Substitutions in a minibinder against a Diaporthe DUF1993 protein

The target is a DUF1993 domain-containing protein from the fungus Diaporthe, and the sequence used may be just one domain of it. Its binding site combines helices, which supply several aromatic side chains, with loops rich in glycine, arginine and other polar residues. All structures and binding effects described here come from computation, not measurement.

Target sequence: MSPYTLADGTLPHVTAAVKVLSHLLDKVEQSTSPSPEALLNRRIHETMLPLSFQLHFATDLVVKLVARLEGVEPEDLGSWDTLKTVADARARVDAAAARLASADAAKIASRCDEIITYGRGRNNPPGQMKARDYVAGYSLPNIYFHVSTAYTILRKEGIEIGKMDYLTPFMAPYES

Starting binder, 65 residues in three helices: NEEIDRRIDETAAQIREILAKAETSPMTDEERARFERLRDEIIALPPASGGFTGDDEEFLAQLFW

Backbone model:
Amino acid sequence: MSPYTLADGTLPHVTAAVKVLSHLLDKVEQSTSPSPEALLNRRIHETMLPLSFQLHFATDLVVKLVARLEGVEPEDLGSWDTLKTVADARARVDAAAARLASADAAKIASRCDEIITYGRGRNNPPGQMKARDYVAGYSLPNIYFHVSTAYTILRKEGIEIGKMDYLTPFMAPYES
Amino acid sequence: NEEIDRRIDETAAQIREILAKAETSPMTDEERARFERLRDEIIALPPASGGFTGDDEEFLAQLFW
């Protein structure tokens, strides 16, 4: 029996997060009122960012996570201002999924104690954490926040989804 | 681009000022309209080149709570 690794504690979970995003986009694409593009602009609160930005942040965080755990430069999937249509959002989610499919689990496992440098926003110096701490204390919680917010925006707008639409992709790799 | 960076910093400062006042009293309709214009303006600006590890997106997430 192989030991449990950082890759085991990371890759199935971010893969599930991206599958949730893809499923949520299926629902967006099927919506007629509100229209799909109107949904991309909906938000929970005036001081929060809309669905398009939640999708951008979640996918950007996934790509940065995998690259940083592998010790390589993250791919640039484009900035937040490139998600104008549902087709743009679909392409972005598909690109994140493709990056995950290429992830080097053995390399990620071997680097669990390496120092990850990550940004803390403009005008702040970068932060540093061990890879295992970066995953647990920053990356996964942040990804879950944006995926959950995307779910919540859609639920608020009347899209017919429930908690299992979020949770099922996370359970699937572990259920018999 | 330095001009885009300056506009981001100036817009963010105005957003922070409105949000700081809002901690002690609700936004007026005028303040809310101004906040919404500033919010839309800053998210329409392209990300600055040369930011720390590509974290201009995190800057927006930190600005909007």
């Amino acid at each position: 029996m192989s030991p449990y690794t950082l890759a085991d504690g990371t890759l199935p979970h971010v893969t599930a997060a991206v599958k949730v995003l893809s499923h949520l986009l299926d629902k967006v694409e099927q919506s007629t009122s509100p229209s799909p593009e109107a949904l991309l602009n909906r938000r929970i609160h005036e001081t929060m960012l809309p669905l398009s930005f939640q999708l951008h942040f979640a996918t950007d965080l996934v790509v940065k996570l995998v690259a940083r755990l592998e010790g390589v430069e993250p791919e640039d999937l484009g900035s937040w201002d490139t998600l104008k249509t549902v087709a743009d959002a679909r392409a972005r989610v598909d690109a994140a999924a493709a990056r995950l499919a290429s992830a080097d689990a053995a390399k990620i496992a071997s680097r669990c104690d390496e120092i990850i440098t990550y940004g803390r926003g403009r005008n702040n110096p970068p932060g540093q954490m061990k890879a295992r701490d970066y995953v647990a204390g920053y990356s996964l919680p942040n990804i879950y926040f944006h995926v959950s917010t995307a779910y919540t925006i859609l639920r608020k707008e009347g899209i017919e989804i429930g908690k299992m639409d979020y949770l099922t992709p996370f359970m699937a790799p572990y259920e018999s | 681009n330095e001009e885009i960076d300056r506009r981001i910093d100036e817009t963010a400062a105005q957003i922070r000022e409105i949000l700081a006042k809002a901690e002690t009293s609700p936004m007026t309709d005028e303040e809310r309209a101004r906040f919404e214009r500033l919010r839309d303006e800053i998210i329409a600006l392209p990300p600055a080149s040369g930011g720390f590890t590509g974290d201009d997106e995190e800057f927006l997430a930190q600005l909007f709570w």

At the outset, the binder's first helix meets target Arg122 and Asn123. Its second helix runs past target Glu46 and Thr47 toward Phe53 and Trp80, and its third reaches target Phe57, Trp80, Tyr138 and the loop around Arg122. Each trial alters the best design so far, initially this one, and is compared with it.

In trial 1, p.Trp65Ser likely makes the binder neither tighter nor looser. The tryptophan at the binder's tip only grazes target Thr47 and Met48. Serine rests against target Phe145 and makes a backbone hydrogen bond to target Gln54. The binder also shifts, gaining a hydrogen bond from its Arg16 to the backbone of target Arg120 but losing the salt bridge from its Arg32 to target Glu46. Gains and losses may cancel, and the substitution is not kept.

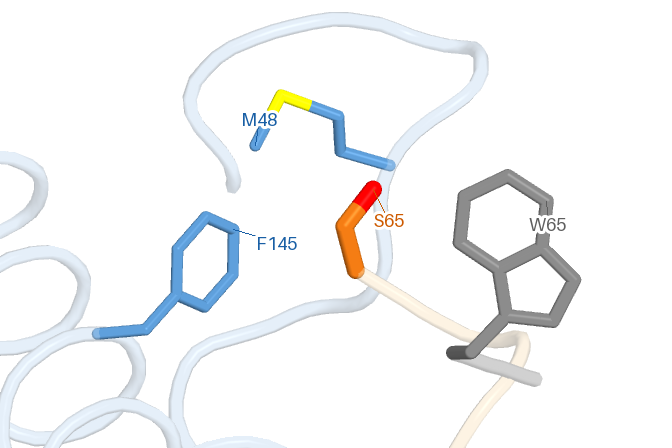
The p.Trp65Ser substitution near target Met48 and Phe145, with the old binder laid onto the new pose, the old side chain gray, the new one orange and target residues blue. In every panel, a dashed line is a polar contact in that particular model; a bond that most other predictions lack is treated as absent in the text.

Trial 2 tests p.Phe52Ile, and predicted binding is equivalent to that of the best design so far. The phenylalanine, in a binder loop, has no stable contact, whereas isoleucine lies against target Thr117, Tyr118 and Pro126. New contacts do not always bring a predicted gain, and the starting design stays.

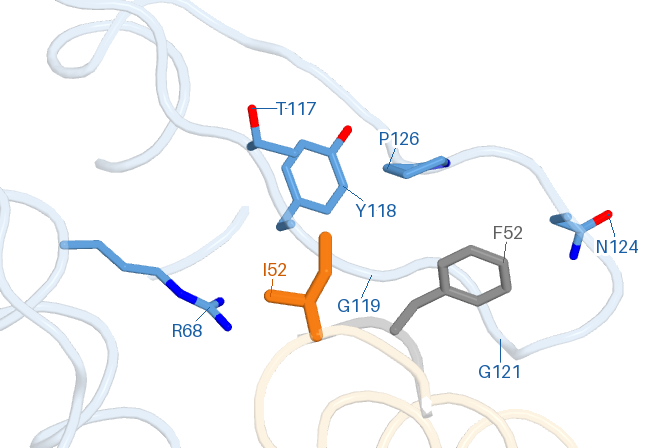
The p.Phe52Ile substitution with target Thr117, Tyr118, Pro126 and nearby residues.

In the p.Arg34Glu variant of trial 3, the binder's modelled hold on the target is unchanged. Neither side chain at this second-helix position engages the target, which probably explains why reversing the charge matters so little. Arginine is retained.

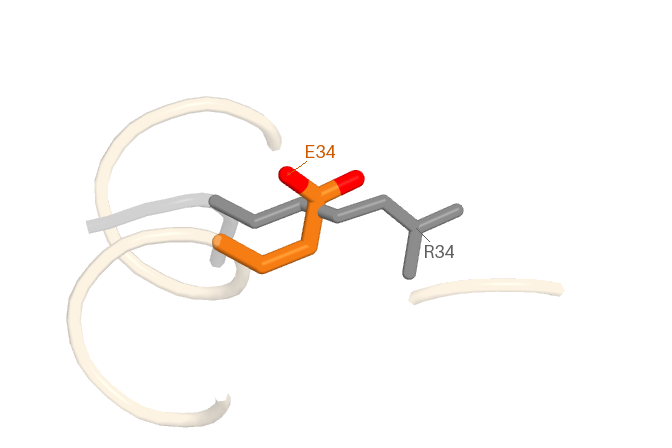
The p.Arg34Glu substitution, with no target residue close enough to be drawn.

With p.Ile43Arg and p.Leu60Gln in place in trial 4, the binder is predicted to bind worse. Binder Ile43, in the second helix, sits against target Phe53, and Leu60, in the third, against target Phe57 and Trp80. The variant has no reliable modelled placement, so its contacts are unknown. Putting charged and polar groups against aromatic rings could be costly, but the two effects cannot be separated. Both substitutions are dropped.

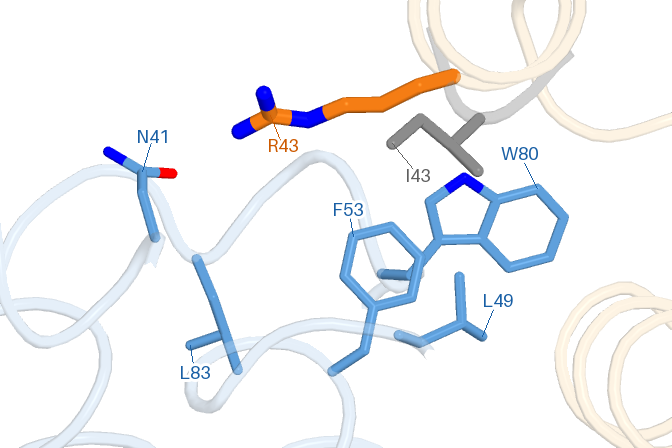
The p.Ile43Arg substitution near target Leu49, Phe53 and Trp80, with the variant laid onto the earlier design's pose.

Trial 5 pairs p.Ile43Leu with p.Gln62Glu, which seems to do nothing to predicted affinity. Leucine keeps position 43 hydrophobic, nestling among target Leu49, Phe53 and Trp80. In the third helix, Gln62 hydrogen bonds to the backbone of target Arg120, while glutamate merely brushes target Asn124. Binder Asp55 also loses its salt bridges to target Lys64 and Arg68. Better packing may offset the lost polar contacts, and neither substitution is adopted.

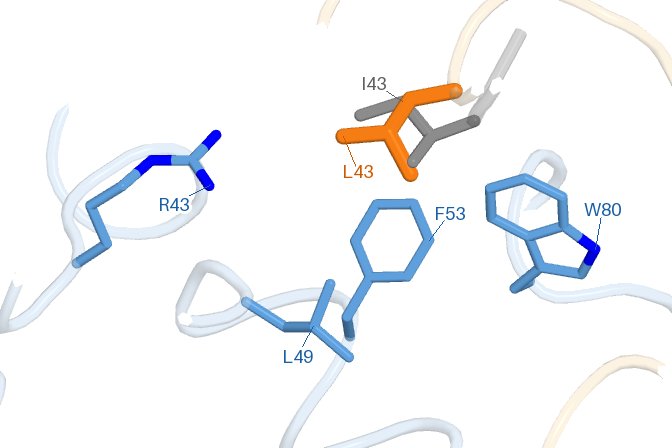
The p.Ile43Leu substitution among target Arg43, Leu49, Phe53 and Trp80.

In trial 6, p.Arg39Lys with p.Leu60Gln likely leaves binding about as tight as before. Binder Arg39, in the second helix, hydrogen bonds to the backbone of target Glu46, though it lies near the like charge of target Arg43. Lysine leans on target Leu49 instead. Gln60 gives up leucine's aromatic neighbours and hardly reaches target Arg122, and as the binder shifts, its Glu36 forms a salt bridge with target Arg43. Glutamine at 60 is thus tolerated in this pairing, which casts suspicion on the arginine in trial 4 without proving it responsible. The starting design remains.

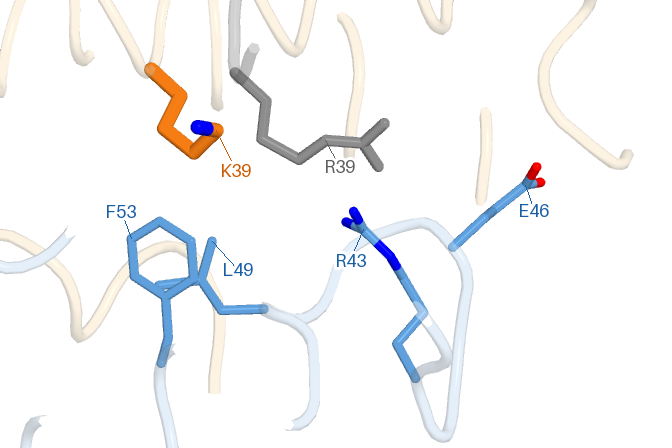
The p.Arg39Lys substitution near target Arg43, Glu46, Leu49 and Phe53.

Trial 7 sets p.Asp5Ile against the best design so far, and computed affinity is equivalent. The first-helix aspartate forms a salt bridge with target Arg122, which isoleucine cannot do. The binder moves, its Ile8 leaves Arg122, and its Arg16 finds target Arg120 and Asn124. This rearrangement may compensate for the missing charge pair. The substitution is set aside.

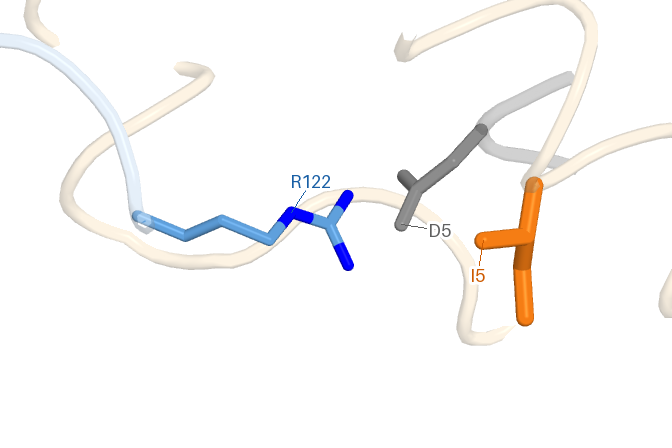
The p.Asp5Ile substitution beside target Arg122.

In the p.Arg39Val variant of trial 8, the predicted hold on the target is weaker. No dependable pose emerges. Valine is short, uncharged and less suited to a helix, and its side chain cannot replace arginine's hydrogen bond to the backbone of target Glu46. Since lysine is tolerated in trial 6, length or positive charge may be what this position needs. Arginine stays.

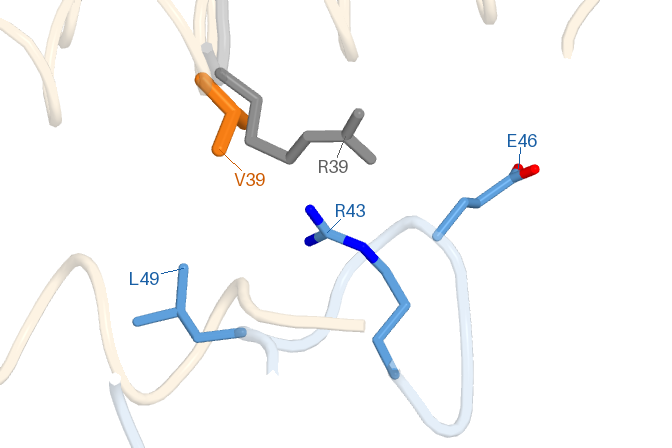
The p.Arg39Val substitution near target Arg43, Glu46 and Leu49, with the variant laid onto the earlier design's pose.

With p.Phe59Met in trial 9, the binder is expected to bind about the same. The third-helix phenylalanine lies against target Gly121 and Arg122, and methionine might offer a similar nonpolar surface. The variant's placement is uncertain, however, so this is weak evidence that the ring is dispensable. Phenylalanine is kept.

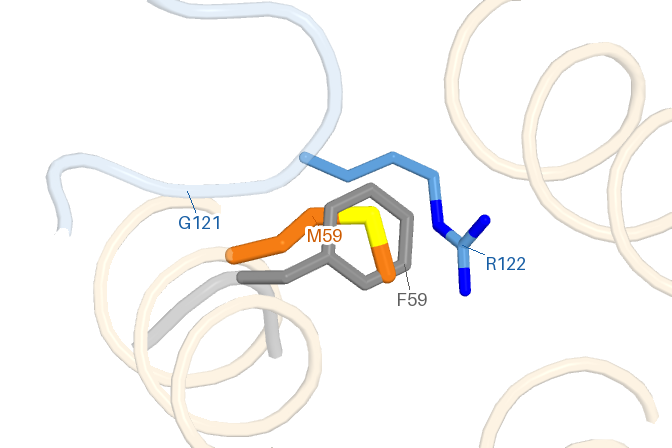
The p.Phe59Met substitution beside target Gly121 and Arg122.

In trial 10, p.Phe64His seems to hurt predicted binding. Binder Phe64, in the terminal loop, covers target Thr47 and Leu49. Histidine is also a ring, but smaller and more polar, so it may suit this largely nonpolar patch less well. There is no trustworthy pose to confirm that, and the substitution is discarded.

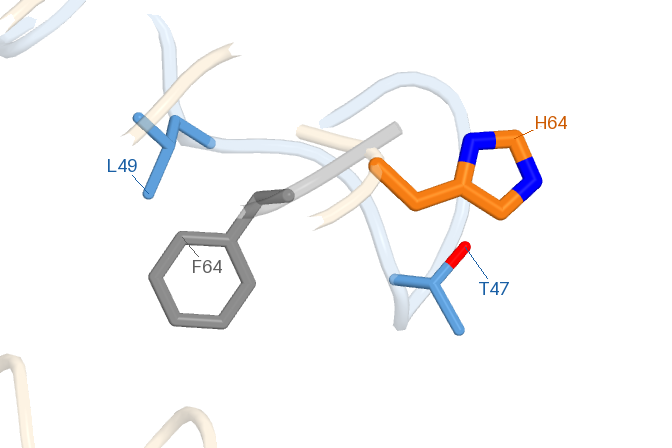
The p.Phe64His substitution near target Thr47 and Leu49.

In trial 11, p.Ala48Ser with p.Glu57Tyr likely makes a looser binder. Ala48, in the second helix, scarcely meets target Arg122. Glu57, in the third, fits against target His56 and Phe57, near the negative charge of target Asp60. Tyrosine would remove that repulsion but may be too bulky, and serine may weaken the helix. With two substitutions and no reliable pose, the cause stays open, and neither is kept.

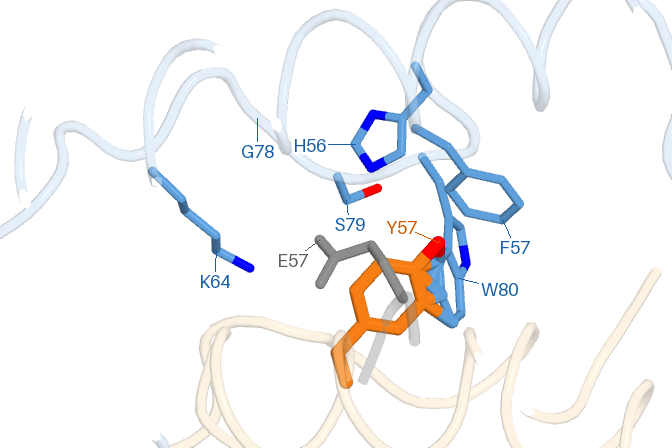
The p.Glu57Tyr substitution near target His56, Phe57, Lys64 and Trp80.

Trial 12 tests p.Pro47Val, and predicted binding is stronger than for the best design so far. Proline, late in the second helix, rests on target Ser79 and Trp80, whereas valine rests on target Asp81. Binder Phe52 now also reaches Asp81, Glu57 hydrogen bonds to the backbone of target Trp80, and Asp55 trades its salt bridges to target Lys64 and Arg68 for packing against target Gly121. Removing proline's ring frees the backbone, which may let this region settle more closely. The variant becomes the best design so far.

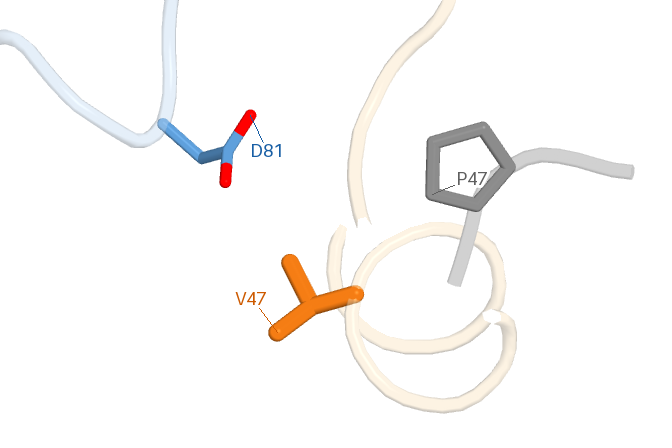
The p.Pro47Val substitution beside target Asp81, with the old binder laid onto the new pose.

Trial 13 applies p.Phe52Ile to this design, and the modelled hold is unchanged. Phenylalanine now contacts target Trp80 and Asp81, and isoleucine contacts target Ser79 and Trp80. Either hydrophobic side chain appears able to cover this edge of the site. Only Val47 is carried forward.

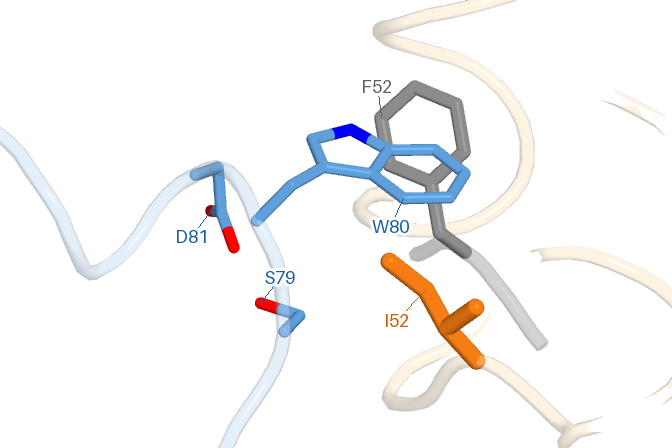
The p.Phe52Ile substitution near target Ser79, Trp80 and Asp81.

With p.Trp65Ser added in trial 14, the binder is predicted to bind better. Here tryptophan lies against target Met48 and Phe145. Serine keeps only the Phe145 contact, while binder Asp55 gains a hydrogen bond to the backbone of target Gly121. A smaller tip may help the third helix seat itself, but the same substitution is neutral in trial 1, so the benefit seems to depend on Val47. The best design so far now carries both.

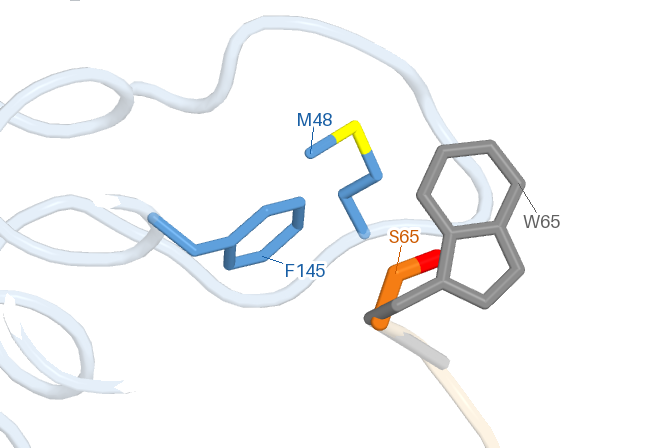
The p.Trp65Ser substitution near target Met48 and Phe145.

In trial 15, p.Arg16Gln seems to hurt predicted affinity. Neither side chain at this first-helix position makes a lasting target contact. Elsewhere, binder Phe52 leaves target Asp81 and Ala61 leaves target Phe53, while Ile43 and Phe59 gain packing. These mixed changes do not clearly explain the result, and arginine is retained.

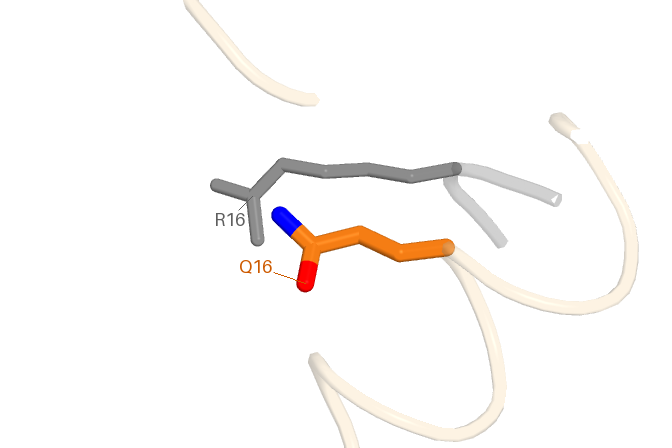
The p.Arg16Gln substitution, with no target residue close enough to be drawn.

In trial 16, p.Pro46Met with p.Phe52Ile likely makes a far tighter binder. Position 46, in the second helix, has no steady contact as either proline or methionine. Isoleucine at 52 keeps phenylalanine's contact with target Asp81 but not with Trp80. Binder Glu57 also leaves target Ser79, and Ser65 leaves target Phe145, so the contacts do not account for the gain. Methionine may favor a better helix shape, but it is never tested alone, and the neutral results for Ile52 come from other backgrounds. The credit belongs to the pair, and both are kept.

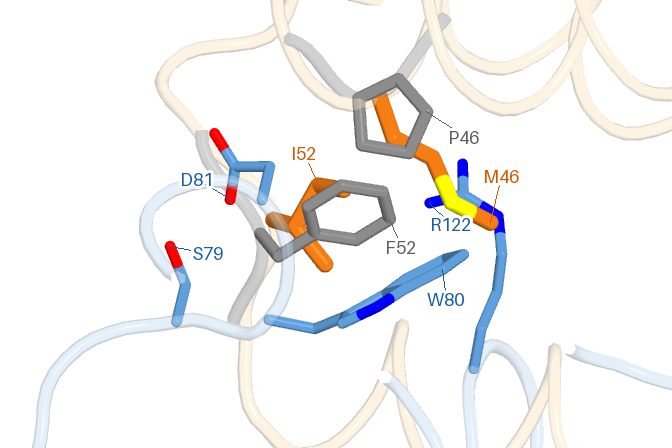
The p.Phe52Ile and p.Pro46Met substitutions near target Ser79, Trp80, Asp81 and Arg122.

The best design overall carries p.Pro46Met, p.Pro47Val, p.Phe52Ile and p.Trp65Ser. It is predicted to bind far better than the starting design, with a confidently modelled interface.

Final sequence: NEEIDRRIDETAAQIREILAKAETSPMTDEERARFERLRDEIIALMVASGGITGDDEEFLAQLFS

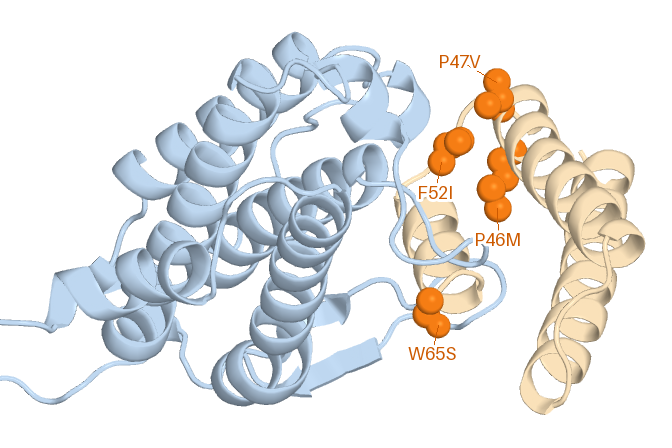
The whole final complex, with the target pale blue, the binder pale orange and the side chains that differ from the start as orange spheres.

Against this target, the predictions favor a binder that surrounds target Arg122 with acidic groups and nonpolar packing. Binder Asp5, Asp9 and Asp56 supply the charge and Ile8 and Phe59 the packing, although Asp5 appears replaceable. Binder Ile43, Leu60 and Ala61 cover the aromatic patch of target Phe53, Phe57 and Trp80, while Phe64 covers target Thr47, Met48 and Leu49. Polar links complete the interface: binder Arg32 and Arg39 to target Glu46, Glu57 to target His56 and Trp80, Glu58 to target Tyr138, and Gln62 to target Arg120.

The predictions also favor hydrophobic side chains at binder positions 43 and 64, a long basic one at 39 and arginine at 16. They prefer valine to proline at 47 and, in that setting, a small serine at 65 and Met46 together with Ile52. They disfavor Val39, His64 and Gln16, as well as Arg43 paired with Gln60 and Ser48 paired with Tyr57. A substitution that is neutral in one design can deserve another trial once the rest of the binder has changed.